# A nanobody against a Doudnabacteria nucleotidyl transferase domain protein

A helical glutamate stands out among the greasy side chains at this site on the target, a polymerase nucleotidyl transferase domain-containing protein from Candidatus Doudnabacteria. The binder is a nanobody. Every structure and binding outcome here comes from computation, and nothing has been measured.

Target sequence: MLTLEEIKKRAIPILKKNDVEFAGIFGSYARGEAGPDSDVDLIVRFGKSANEKSLLDIIHLENELTDAFGTKTDLATEDELHPMIKPQVEKDLVPIYGKR

Starting nanobody: QVQLVESGGGLVQAGGSLRLSCAASGRSISTYNMGWFRQAPGKEREFVAAISRRFLSPYYADSVKGRFTISRDNAKNTVYLQMNSLKPEDTAVYYCAAASGSVYKLLLGLDIDYWGQGTQVTVSS

Numbering runs sequentially along each chain and follows no antibody scheme. The glutamate is target E80, which both CDR2 and CDR3 reach. Each step places script-chosen mutations in the template, the best design so far. Residues belong to the binder unless labelled as the target's.

## The helical face and its neighbors

Step 1 makes Y104I and L108A in CDR3. Y104 lies against target L55, I58 and I59 and hydrogen-bonds to target E80, while L108 touches target L55. Weaker binding is computed, and the template stays. I104 retains only target I58 and I59, and A108 hardly reaches the surface. Lost hydrophobic cover and the missing hydroxyl probably outweigh a new salt bridge from K105 to target E62.

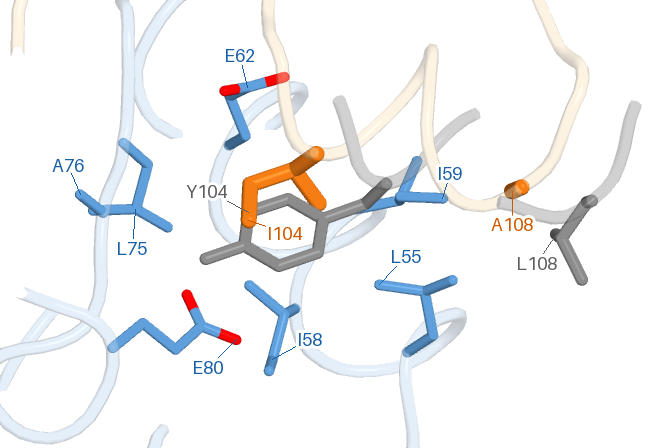
Y104I and L108A near target L55, I58, I59 and E80, with old side chains gray, new ones orange and target residues blue. The close-ups each come from a single predicted structure, whose polar contacts are dashed; some don't hold up in repeat predictions, and the text doesn't count them.

Step 2 combines L56S and S57Y in CDR2 with G101A in CDR3. L56 touches target H82, S57 hydrogen-bonds to the backbone of target E80, and G101 grazes target K72. Judged against the template, the predicted hold is neither firmer nor looser, and nothing is kept. S56 loses steady contact and Y57 rests on target E80 without the bond, so these losses appear affordable or offset.

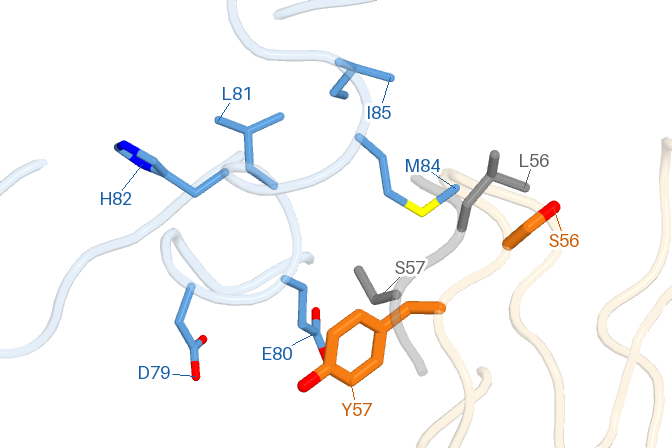
S57Y and L56S near target E80 and H82.

Step 3 makes Y59S and L108F. Y59 of CDR2 leans on and hydrogen-bonds to target E80, and L108 meets target L55. The pair severely undermines the modelled interaction and is dropped. No reliable pose emerges. Serine may be too short to reach the glutamate, but the bulkier phenylalanine could also be responsible.

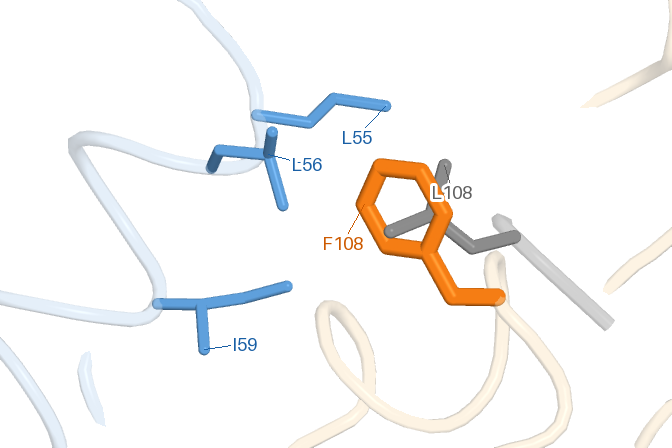
L108F near target L55 and I59.

Step 4 makes Y104F, L107N and L108V. All three original residues touch target L55, and Y104 also bonds to target E80. The set seems unfavorable to predicted binding and is discarded. F104 covers the helix and reaches target L75 but cannot hydrogen-bond, V108 keeps its contact, and N107 nearly loses it. The missing hydroxyl and a polar group beside leucine are both plausible costs.

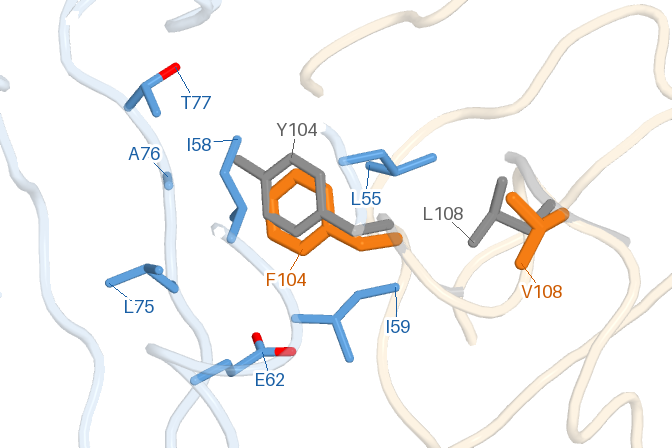
Y104F and L108V near target L55, I58, I59 and L75.

## The acidic residues facing CDR2

Step 5 makes R53S and Y59G. R53 forms a salt bridge with target D74, close to the like-charged target K72, and Y59 bonds to target E80. The mutations greatly weaken predicted binding and are rejected. The binder has no dependable placement, perhaps because it gives up partners for two acids at once.

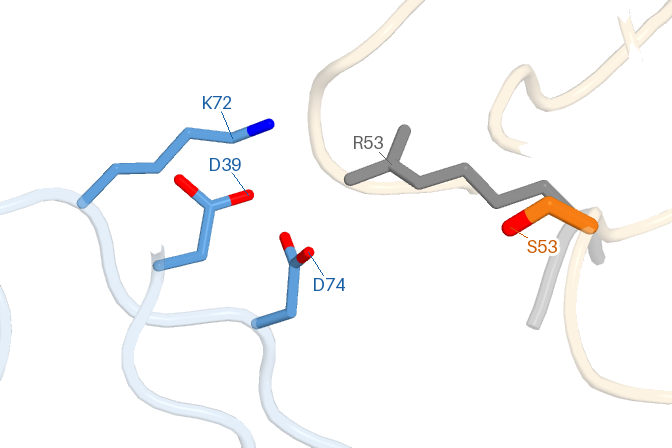
R53S near target D39, K72 and D74.

Step 6 pairs S57Y with K105V. S57 bonds to the backbone of target E80, and K105 lies on target I59. Tighter binding is computed, and both mutations enter the template. Y57 rests on target E80, V105 meets target I59, and L108 now reaches that isoleucine too. Valine plausibly suits this nonpolar spot better than lysine, although neither mutation is tested alone.

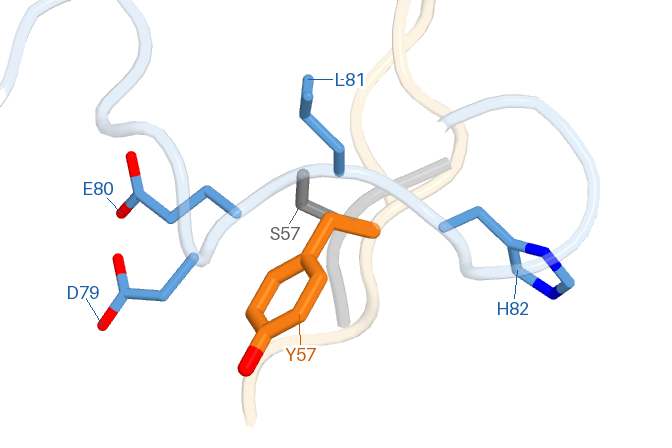
S57Y near target E80 and H82.

Step 7 makes Y57I, Y59L and Y104I. All three tyrosines touch target E80. Y59 and Y104 hydrogen-bond to it, and Y104 now also bonds to the backbone of target L75. The variant's predicted hold is far looser than the template's, so it is set aside. No trustworthy pose results. Surrounding a carboxylate with side chains that cannot donate hydrogen bonds is a likely cause.

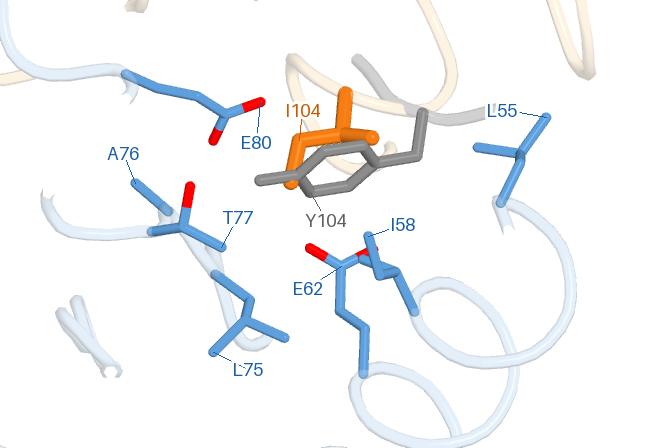
Y104I near target L55, I58, L75 and E80.

Step 8 makes Y57R and S100Y. Y57 touches target E80, and the backbone of CDR3's S100 bonds to target K72. Due to these mutations, the modelled interaction is badly undermined, and neither is kept. R57 meets the glutamate without forming a salt bridge, while Y100 keeps the backbone bond and leans on the lysine. F55 and L56 lose their contacts with target H82, suggesting that CDR2 is displaced.

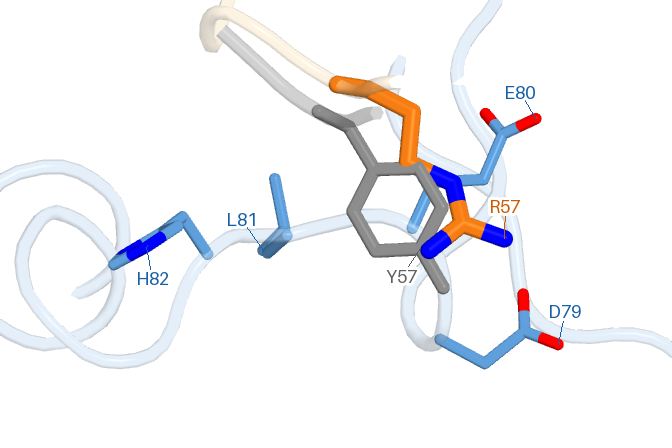
Y57R near target D79, E80 and H82.

## The hydrophobic patches

Step 9 makes Y59W, L107Y and L108P. Y59 bonds to target E80, both leucines cover target L55, and L108 also touches target I59. The combination appears highly unfavorable to predicted binding and is dropped. Without a credible pose the cause is uncertain, though larger rings may crowd the interface and proline may distort CDR3.

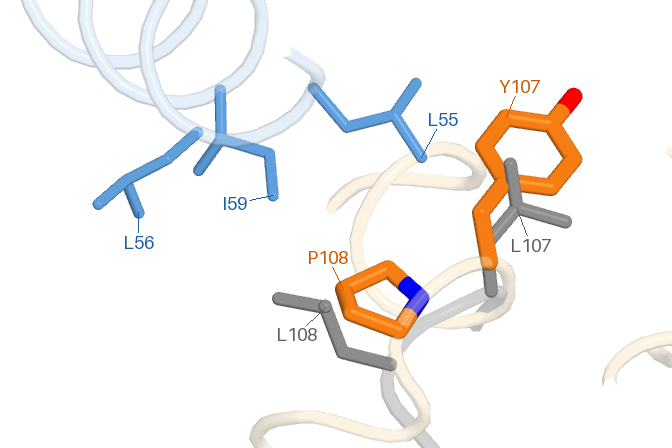
L108P and L107Y near target L55 and I59.

Step 10 makes F55I, Y57S and P58T in CDR2. F55 fills a pocket of target F26, I43, A76, L81, I85 and V89. Y57 touches target E80, and P58 has no lasting contact. The mutations strengthen predicted binding, and all join the template. I55 sits against target F26, D41, I43 and A76, S57 stays on target E80, and R54 gains contact with target D39. T58 makes a backbone-to-backbone hydrogen bond with target E80. Replacing proline frees a backbone NH, which may help, but credit cannot be divided among the three.

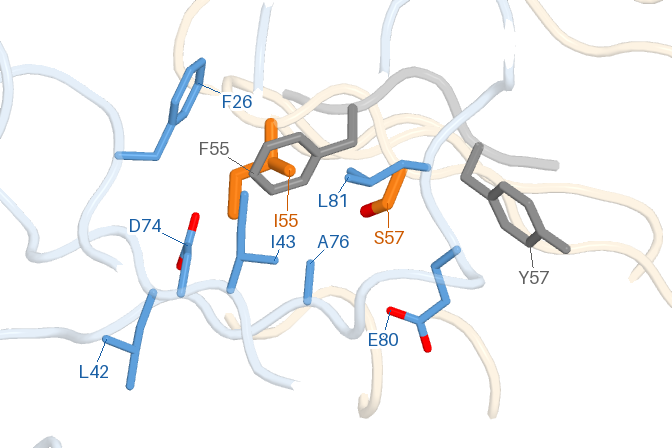
F55I and Y57S near target F26, I43, A76 and E80.

Step 11 makes I55L and G101R. I55 occupies the pocket, and G101 has no steady partner. Much weaker binding is computed, so the template stands. The new leucine keeps target F26 and I43 but loses target D41 and A76, and R101 finds no partner. Isoleucine's shape may fit better, or the arginine may be costly near target K72.

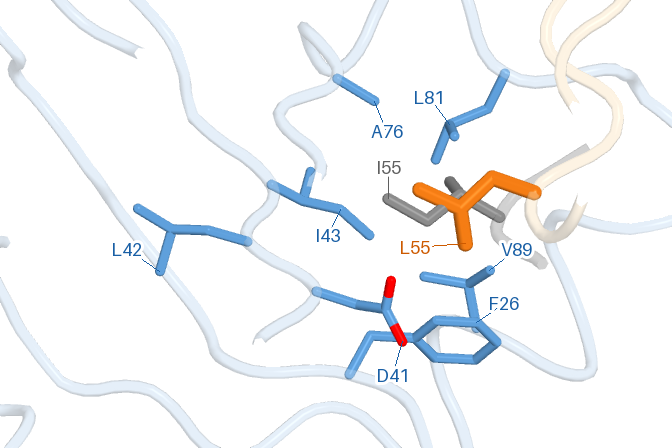
I55L near target F26, D41, I43 and A76.

Step 12 makes R53L, S100T and L108K. R53 here bridges to target D39 and D74, the S100 backbone bonds to target K72, and L108 covers target L55. Against the template, the predicted hold is far looser, and the variant is discarded. Its placement is unresolved. Removing a charge beside acids and adding one beside leucine are both likely mismatches.

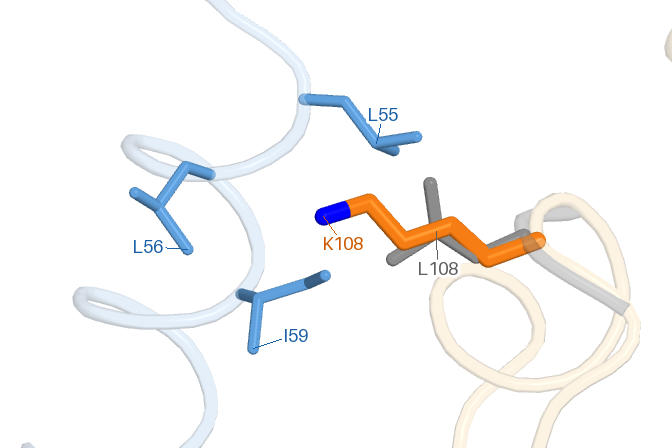
L108K near target L55 and I59, with the variant laid onto the earlier design's pose.

Step 13 makes Y59F, Y104H and L107P. Both tyrosines bond to target E80, Y104 also bonds to the backbone of target L75, and L107 touches target L55. The modelled interaction is strongly undermined, and nothing carries forward. F59 loses its hydrogen bond, H104 keeps the glutamate but loses target L75, and P107 still meets target L55. R54 and I55 also lose contact with target D41, so the cost may be spread over both loops.

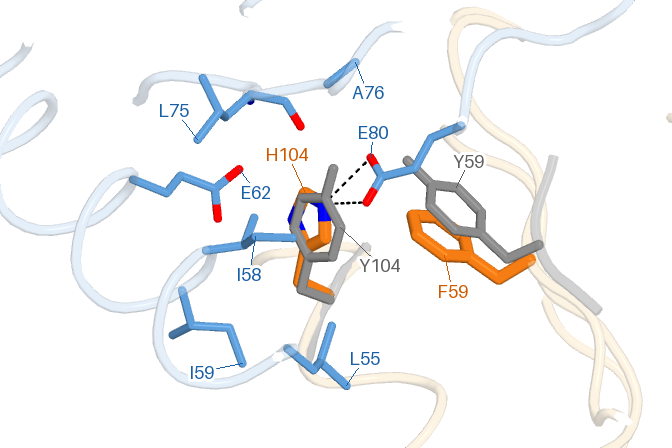
Y104H and Y59F near target I58, L75 and E80.

## The strand pocket and its rim

Step 14 makes I55Y, S100N and G101R. I55 sits in the pocket, the S100 backbone bonds to target K72, and G101 is free. These mutations seem very unfavorable to predicted binding and are rejected. Y55 adds hydrogen bonds to target D41 and the backbone of target L42, and N100 adds one to target K72. However, T58 loses its backbone bond to target E80, and R101 grazes target K72. A shifted loop or charge repulsion could outweigh the gains.

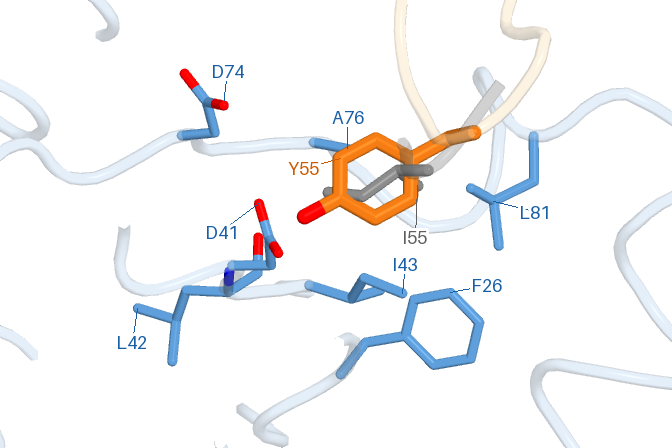
I55Y near target F26, D41, L42 and I43.

Step 15 makes S57N and Y59L. Both original residues touch target E80, and Y59 hydrogen-bonds to it. The pair strengthens predicted binding and becomes part of the template. N57 now bonds to the glutamate and touches target A76, while L59 keeps a nonpolar contact with the glutamate. Asparagine appears to take over the tyrosine's bonding role. In step 7, Y59L had no such support and Y104 was lost as well.

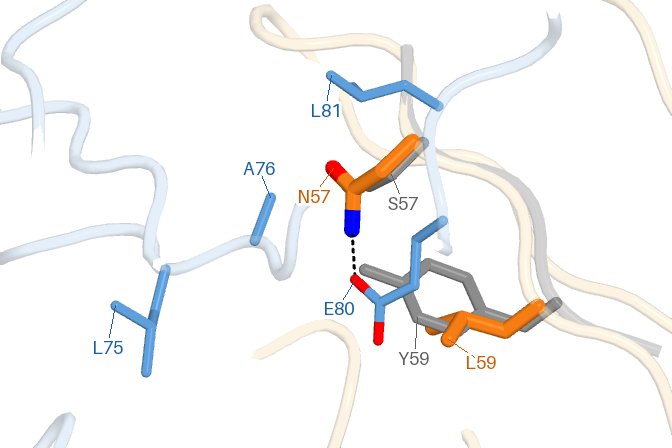
S57N and Y59L near target A76 and E80.

Step 16 makes I55G and S102A. I55 fills the pocket, and S102 of CDR3 hydrogen-bonds to target E62. Far weaker binding is computed, and the template is retained. No convincing pose is found. Glycine presumably leaves the pocket empty, and alanine has no hydroxyl to offer.

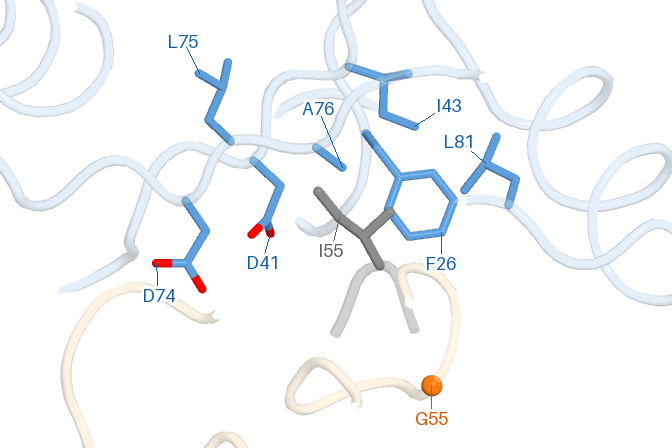
I55G near target F26, I43 and A76, with the variant laid onto the earlier design's pose.

Step 17 makes I55K and G101M. I55 lies in the pocket, and G101 brushes target K72. The predicted hold is much looser than the template's, so both are dropped. The pose is again uncertain. Burying lysine among hydrophobic residues is probably costly even with target D41 nearby, and methionine may add crowding.

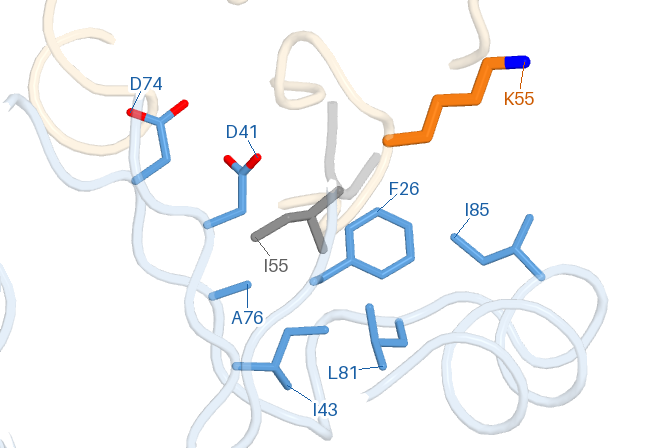
I55K near target F26, D41 and I43, with the variant laid onto the earlier design's pose.

Step 18 makes R53T and L107W. R53 bridges to target D74, and L107 rests on target L55. The pair heavily undermines the modelled interaction and is not kept. T53 has no stable contact, whereas W107 still meets the leucine. The lost salt bridge is the likelier cause, though it is not isolated.

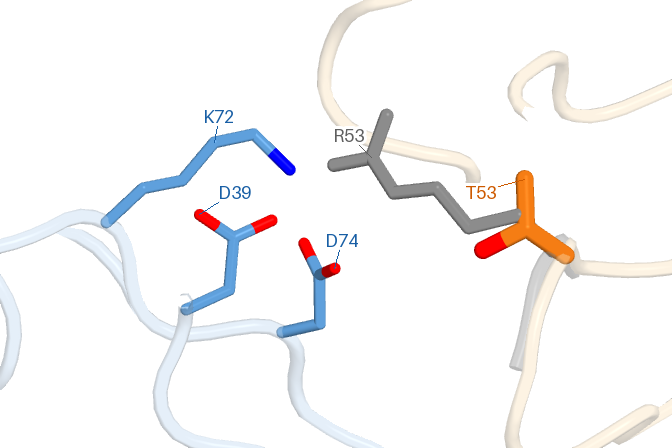
R53T near target D39, K72 and D74.

Step 19 makes L56I and L59V. L56 skims target I85, and L59 touches target E80. The pair seems strongly unfavorable to predicted binding, and the template stays. V59 keeps its contact, and I56 reaches target F26 and makes a backbone bond with target H82. Meanwhile I55 loses target F26, and both it and R54 lose target D41, suggesting that CDR2 slides out of register.

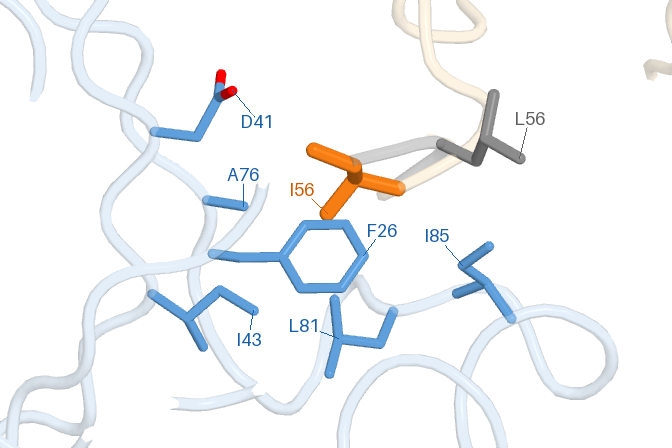
L56I near target F26, D41 and I85.

## What the target asks of a binder

The best design comes from step 15 and carries F55I, S57N, P58T, Y59L and K105V. It is predicted to bind far better than the start, with a confidently modelled interface.

Final nanobody: QVQLVESGGGLVQAGGSLRLSCAASGRSISTYNMGWFRQAPGKEREFVAAISRRILNTLYADSVKGRFTISRDNAKNTVYLQMNSLKPEDTAVYYCAAASGSVYVLLLGLDIDYWGQGTQVTVSS

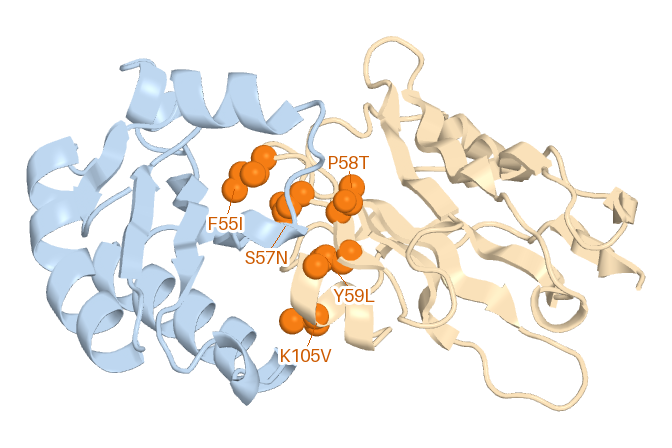
The final complex, target pale blue and binder pale orange, with side chains that differ from the start as orange spheres.

Because the mutations come in groups, preferences at single positions are inferences. In CDR2, the predictions favor R53 and R54 against target D39, D41 and D74, and a compact isoleucine at 55 against target F26, I43 and A76. Target E80 is best served by hydrogen bonds from N57, the T58 backbone and Y104, with L59 alongside.

In CDR3, the predictions favor tyrosine at 104, whose ring covers the helix while it bonds to target E80 and the backbone of target L75. Nonpolar V105, L107 and L108 suit target I59 and L55, and S102 supplies a hydroxyl for target E62.

The predictions disfavor variants that remove R53 or Y104, empty or charge the pocket at 55, put large side chains at 101, or place polar residues or proline at 107 and 108. They also disfavor giving up a hydrogen bond from 59 to target E80 without a replacement, and gaining contacts at the price of those that seat CDR2.